Researcher: The target is a transcriptional repressor from Hyphomicrobiales, possibly a single domain of it: MPTTAPLSRNNQLVLDRLTQSAGPLSAYELLDALREDGLRAPPQIYRALKWLGEHGLVHKLESANAYVACAHASCCGGERCATSQTVFFLCDGCGGVEELNGSALAKDLAGLSEQIGFAAQGANLEVHGQCAACQAS

The starting nanobody, numbered sequentially along its chain, is: EVQLVESGGGLVQAGGSLGLSCSASGLTLSYGSNGWYRQAPGKQREFVARIKSGGSTNYADTVKGRFTISRDNAKNTVYLQMNSLKPEDTAVYYCSSIQRGFQPYWGQGTLVTVSS

Computed backbone of the complex, before any changes:
Amino acid sequence: MPTTAPLSRNNQLVLDRLTQSAGPLSAYELLDALREDGLRAPPQIYRALKWLGEHGLVHKLESANAYVACAHASCCGGERCATSQTVFFLCDGCGGVEELNGSALAKDLAGLSEQIGFAAQGANLEVHGQCAACQAS
Amino acid sequence: EVQLVESGGGLVQAGGSLGLSCSASGLTLSYGSNGWYRQAPGKQREFVARIKSGGSTNYADTVKGRFTISRDNAKNTVYLQMNSLKPEDTAVYYCSSIQRGFQPYWGQGTLVTVSS
């Protein structure tokens, strides 16, 4: 059974906004989006993002310097967040994101690591391109 | 049910201005990437302008500096202000929204005719 600790108001607001968004949002974009909800100081946003990240509820996409909510709670609700086993597809046209399970790629990455004797501790897999809608334009 | 409805199209003389709007129901525009596309007779639909979920904007080179996209989140409406219109801008203008998971939605279009 999952432990349902109540999120603080600010943590819930940030998580909800990221969950709704078509694409990743930077801390600045979150601050702007939540201004009417009372989040008007950058430390409020960074504190929420830090807490949510530590609890596996959001991921930072390094290539975009922006955040996404975890699409699968089982993927991001554990001790080691599944960011090393998740592939994010980022559309350079619309700015959207899609998250896919990367378990098939995990075997290939483990094989490559073994070839060079590398003890991998995780990987961030970010794919840039264009979604079908943006290709059609 | 999702619905995007464009309005504001019409006939305008070259050099004039026209404002288009796109009202949404069944979805929240600010969560998505909202855009305007246009299709002239006998041509392929082409990108005009986009405002992303985070608020940043992009423009086609052919309209940059003349057209402005904006969004009013409270009214759930996206706008296209078109200035310095040219006969080449004559087209049916379509509103779009790409939601989470690359889900596209389209309006039915509004005709803009720019007379010389």

Modeller: All structures and binding effects here are computed estimates, untested by experiment.

Researcher: The first candidate carries S33T, R50Y, Q99F and F102D. S33 in CDR1 and R50 in CDR2 hydrogen-bond to the target's backbone at C94 and G93, respectively. In CDR3, Q99 grazes target A22, while F102 rests against C91, C94, G96, V97, E98 and C131. Would the model have it holding on more firmly?

Modeller: No, far less firmly, with no reliable pose. Aspartate plausibly suits that largely nonpolar patch poorly, especially beside the target's acidic E98, but any of the swaps could contribute.

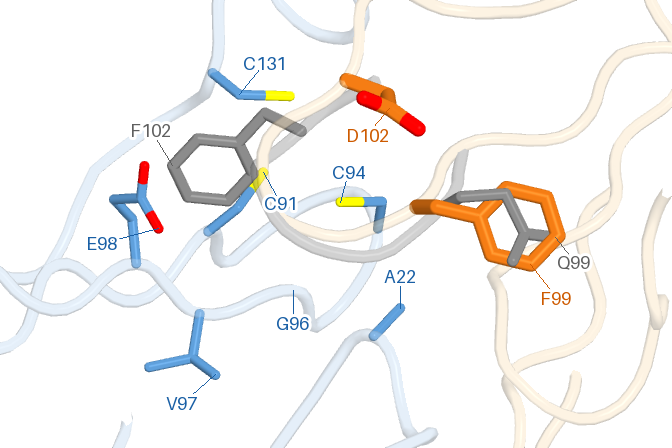
F102D and Q99F overlaid on the starting pose near target A22, C94 and E98, with old side chains gray, new ones orange and target residues blue. Dashes in these pictures mark polar contacts in a single prediction; the text goes by what most predictions agree on, which may be fewer bonds.

Researcher: What do Y31R, G32A, F102V and P104R do to predicted affinity? Y31 in CDR1 lies against target R17 and Q20, hydrogen-bonding to Q20 and, backbone to backbone, to A22. F102 covers its patch, G32 brushes A22, and P104 in CDR3 brushes A133.

Modeller: They lower it sharply, and the binder finds no convincing placement. Removing both aromatic rings may cost too much packing. The starting design remains the parent.

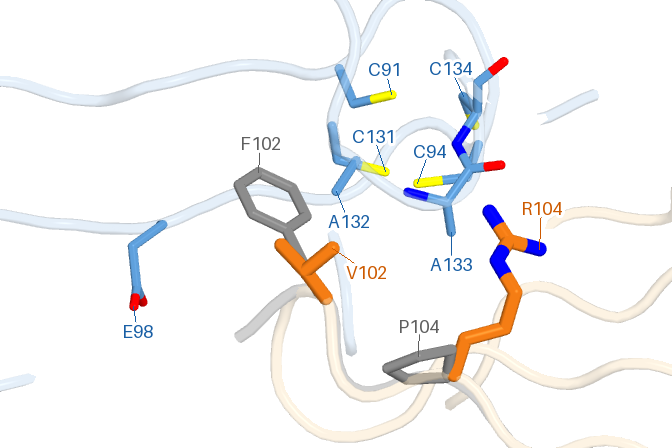
F102V and P104R overlaid near target C91, E98 and A133.

Researcher: Categorise K52R with R100H. K52 in CDR2 leans on target C94 and G95, and R100 in CDR3 hydrogen-bonds to the backbone of L18, T19 and S21.

Modeller: Affinity-enhancing in the prediction, so this becomes the parent. R52 keeps touching C94 and bonds to the backbone of target D92 and G93. H100 bonds to the backbone of T19, Q20 and S21 while packing against Q20, S21 and A22. Binder G101 gains a backbone bond to E98, though R50 loses contact with C94. Arginine's multiple donors and histidine's compact ring probably suit these exposed backbones, but their shares can't be separated.

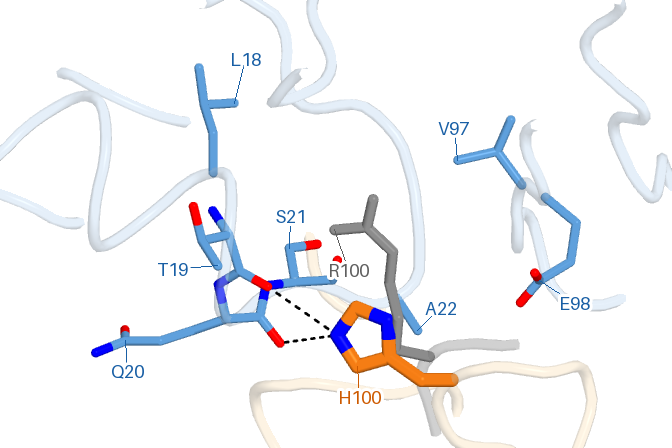
R100H beside target T19, Q20, S21 and A22.

Researcher: Y31 still packs against and bonds to target Q20. With Y31M alone, would the modelled grip be firmer?

Modeller: No, much weaker. M31 touches R17 and Q20 and keeps the backbone bond with A22, but the hydrogen bond to Q20 disappears. That suggests greasy bulk cannot replace tyrosine's hydroxyl-bearing ring at this polar helix.

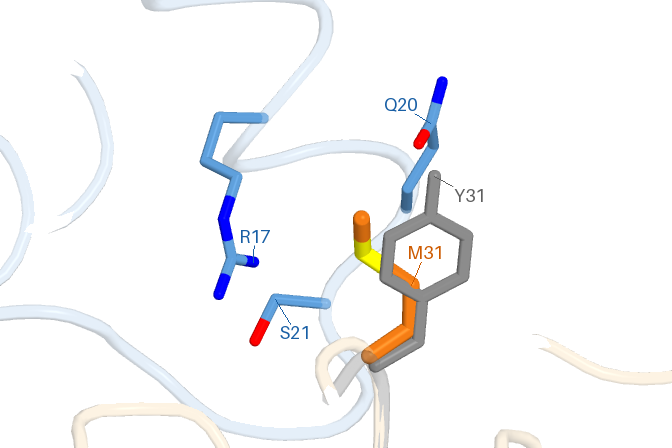
Y31M beside target R17, Q20 and S21.

Researcher: How do Y31S, R52Y, H100S and G101R affect predicted affinity? The old residues hydrogen-bond to target Q20, the D92–G93 backbone, the T19–S21 backbone and E98, respectively.

Modeller: It falls steeply, and no dependable pose emerges. Serines are probably too short to reproduce the ring contacts, though so many changes obscure the cause.

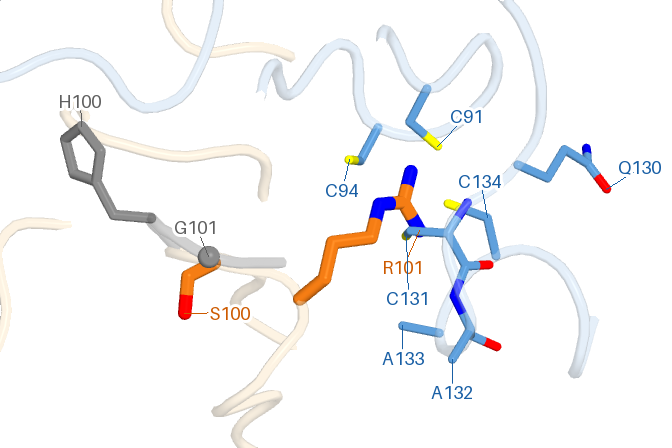
G101R and H100S overlaid near target C91, C94 and C131.

Researcher: Where do R50Q and R52Y fall: enhancing, reducing or neutral? Both arginines bond to the target's G93 backbone, and R52 also reaches D92.

Modeller: Strongly affinity-reducing, by prediction, with the binder's position unresolved. Losing both arginines may leave that loop's carbonyls without suitable donors, or tyrosine may simply fit badly.

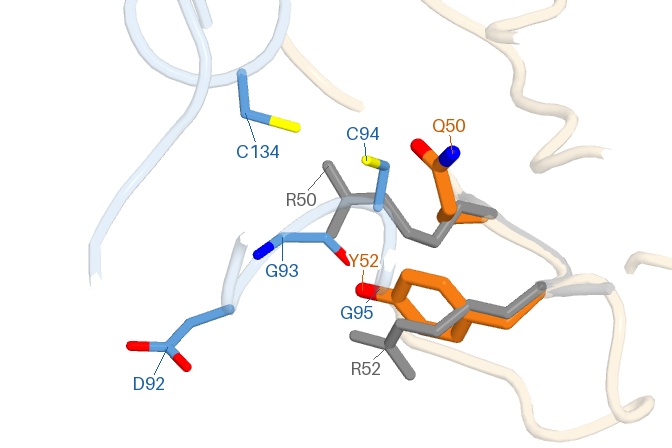
R52Y and R50Q overlaid near target D92, G93 and C94.

Researcher: Would S33P, G54V, I98G and P104Q give a tighter predicted hold? S33 bonds to target C94, G54 in CDR2 skims L25 and E29, I98 in CDR3 contacts C94 and A133, and P104 now packs against A133.

Modeller: No, a far looser one, without a trustworthy pose. Glycine at 98 removes nonpolar packing, and proline at 33 could distort CDR1, but neither is tested alone.

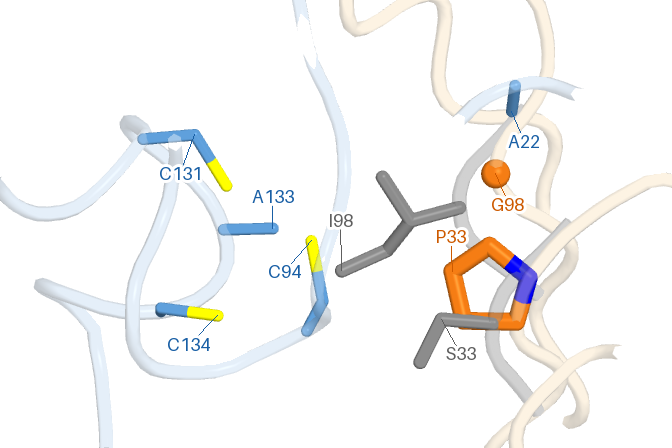
I98G and S33P near target C94 and A133.

Researcher: What happens to computed affinity with S33R, R52L, G101F and F102H? S33 and R52 bond to the target's D92–C94 loop, G101 bonds to E98, and F102 covers the patch around V97.

Modeller: It drops heavily, and the model cannot settle on a complex. Arginine may crowd position 33, and leucine's side chain cannot make R52's hydrogen bonds.

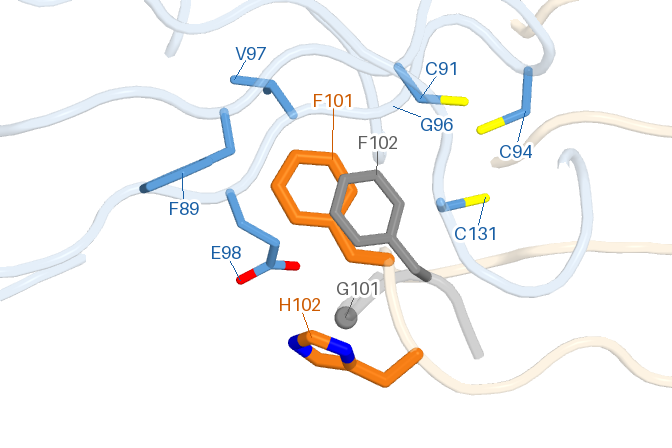
F102H and G101F overlaid near target C91, V97 and E98.

Researcher: Classify Y31R, S33T, R50G and G54S. The old residues meet target Q20, C94, G93 and, faintly, L25 and E29.

Modeller: Predicted to be severely affinity-reducing, with no credible pose. Arginine at 31 would put positive charge near the target's R17, one possible cause among several.

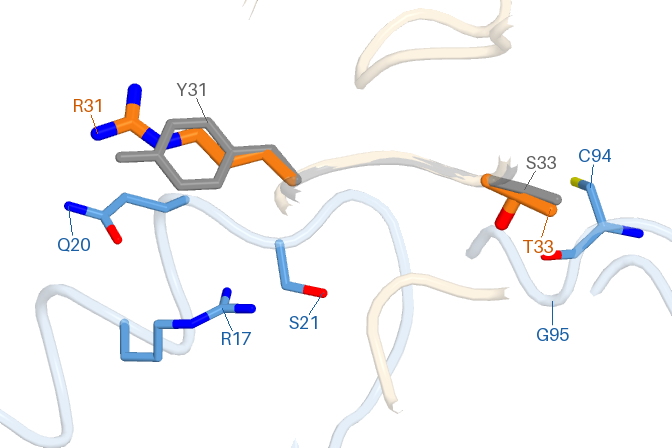
Y31R and S33T overlaid near target R17, Q20 and C94.

Researcher: S30 in CDR1 bonds through its backbone to target R17, next to Y31's hold on Q20. Would S30P with Y31N be expected to bind more firmly?

Modeller: No, much less firmly, and the placement is uncertain. Proline restricts the backbone, while asparagine, although polar, probably lacks tyrosine's reach and packing surface.

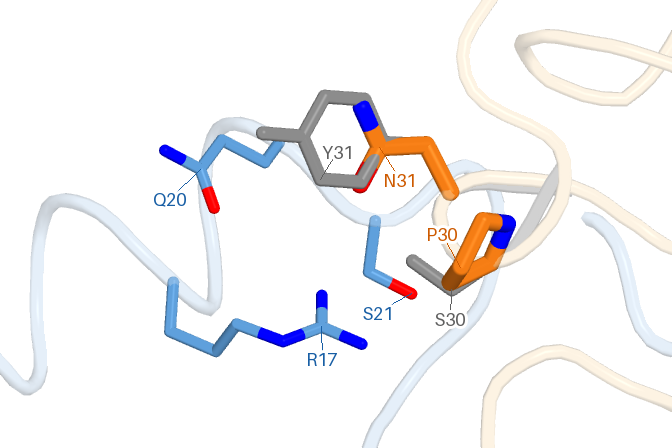
Y31N and S30P overlaid near target R17 and Q20.

Researcher: What do Y31E and G54V do to modelled affinity? Y31 holds target Q20, and G54 only just reaches L25 and E29.

Modeller: They reduce it greatly, leaving no reliable arrangement. Glutamate could in principle pair with target R17, but any such benefit seems insufficient to offset losing the ring and adding valine at 54.

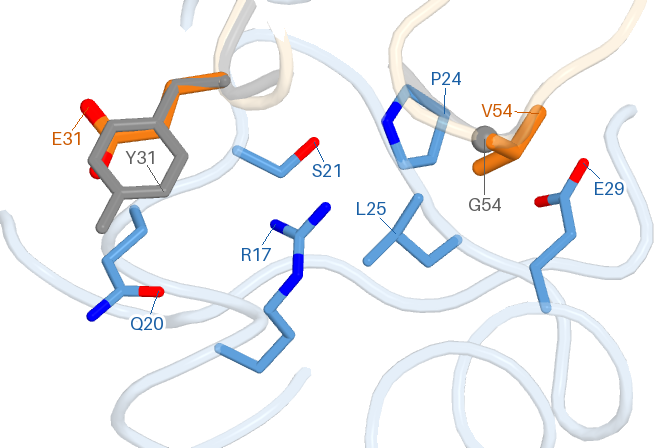
Y31E and G54V overlaid near target R17, Q20, L25 and E29.

Researcher: How would you class Y31V, S33A, G54S and F102Y? The parent's residues meet target Q20, C94, the edge of L25 and E29, and the V97 patch, respectively.

Modeller: Markedly affinity-reducing in the model, with no convincing pose. Valine cannot make Y31's side-chain hydrogen bond, which may be enough, so this says little about the milder F102Y.

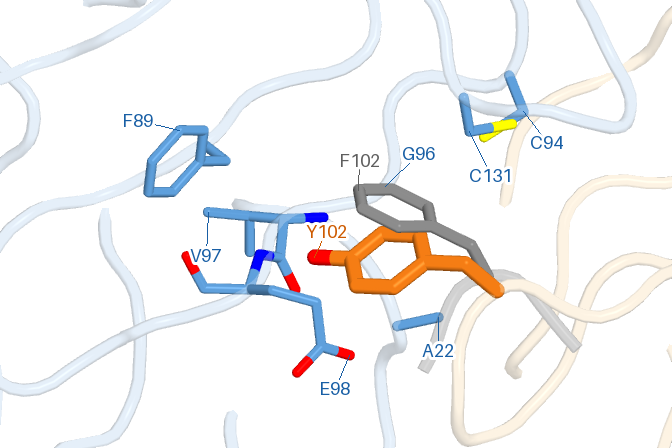
F102Y overlaid near target F89, V97 and E98.

Researcher: Would R50M, S53V, I98V and G101H strengthen the predicted hold? R50 bonds to target G93, S53 in CDR2 bonds to S21, I98 touches C94 and A133, and G101's backbone bonds to E98.

Modeller: Yes, it is firmer, and this becomes the parent. M50 and V98 rest on target C94. V53 nestles against A22, G23 and G95 and forms a backbone-to-backbone bond with C94, while H101 packs against and bonds to E98. The old bonds from positions 50 and 53 go, as do R52's bond to D92 and the contact between 98 and A133. Nonpolar packing against these small loop residues may outweigh those losses, though no single swap can take the credit.

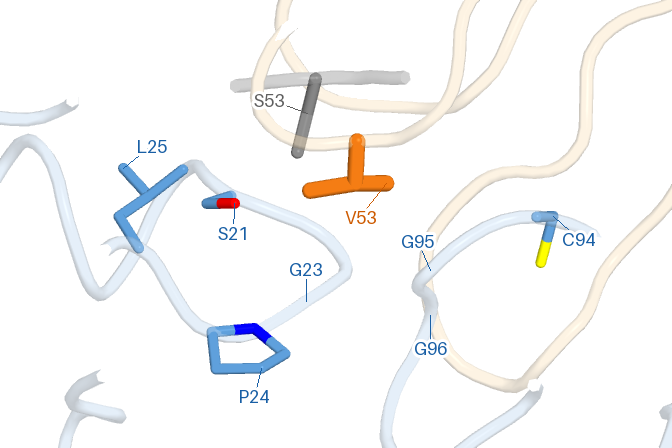
S53V beside target S21, G23, C94 and G95.

Researcher: In this parent, S33 touches target C94 without its earlier hydrogen bond. What does S33G do to predicted affinity?

Modeller: It raises it, and the swap is kept. G33 hardly meets C94, but R52 regains its bond to the D92 backbone, and binder V98 and P104 both pack against A133. Removing the side chain seems to let neighbouring residues settle closer.

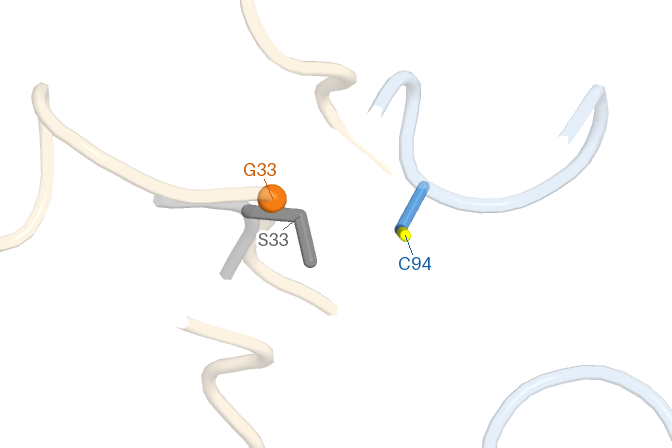
S33G beside target C94.

Researcher: Categorise G54N, where the glycine only brushes target L25 and E29.

Modeller: Strongly affinity-reducing, as predicted by the model. N54 makes no lasting target contact, and binder S30 loses its backbone bond to R17. Local contacts don't explain so large a drop; perhaps CDR2 needs glycine's flexibility.

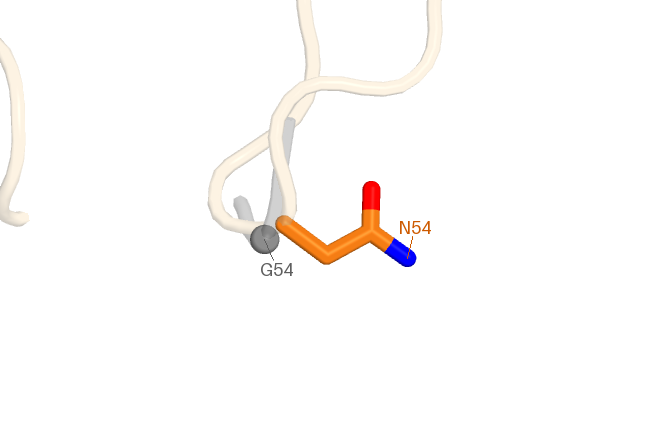
G54N, with the parent laid onto the candidate's pose.

Researcher: Which design is best overall?

Modeller: The one carrying S33G, R50M, K52R, S53V, I98V, R100H and G101H. It is predicted to bind far better than the start, with a confidently modelled interface: EVQLVESGGGLVQAGGSLGLSCSASGLTLSYGGNGWYRQAPGKQREFVAMIRVGGSTNYADTVKGRFTISRDNAKNTVYLQMNSLKPEDTAVYYCSSVQHHFQPYWGQGTLVTVSS

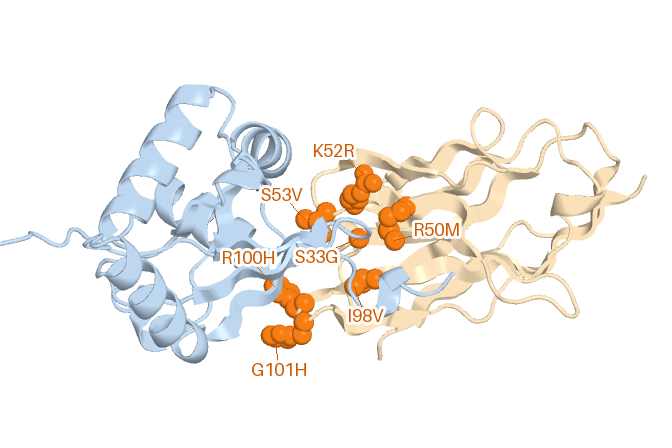
The final complex, with the target pale blue, the binder pale orange and side chains changed from the start as orange spheres.

Researcher: What does this target want from a binder?

Modeller: Along the target's R17–A22 stretch, the predictions favor rings that both pack and hydrogen-bond: tyrosine at binder position 31 and histidine at 100. Around the target's D92–G95 loop, they favor arginine at 52 for backbone bonds, with nonpolar M50, V53 and V98 packed nearby. On the adjoining strand, they favor H101 against target E98 and F102 over G96, V97 and the neighbouring cysteines.

Single swaps give the clearest evidence, supporting tyrosine at 31 and glycine at both 33 and 54. The other preferences rest on contacts and combined swaps. The predictions argue against replacing Y31 or adding side chains at those glycines and, more tentatively, against giving up R52 or the ring of F102.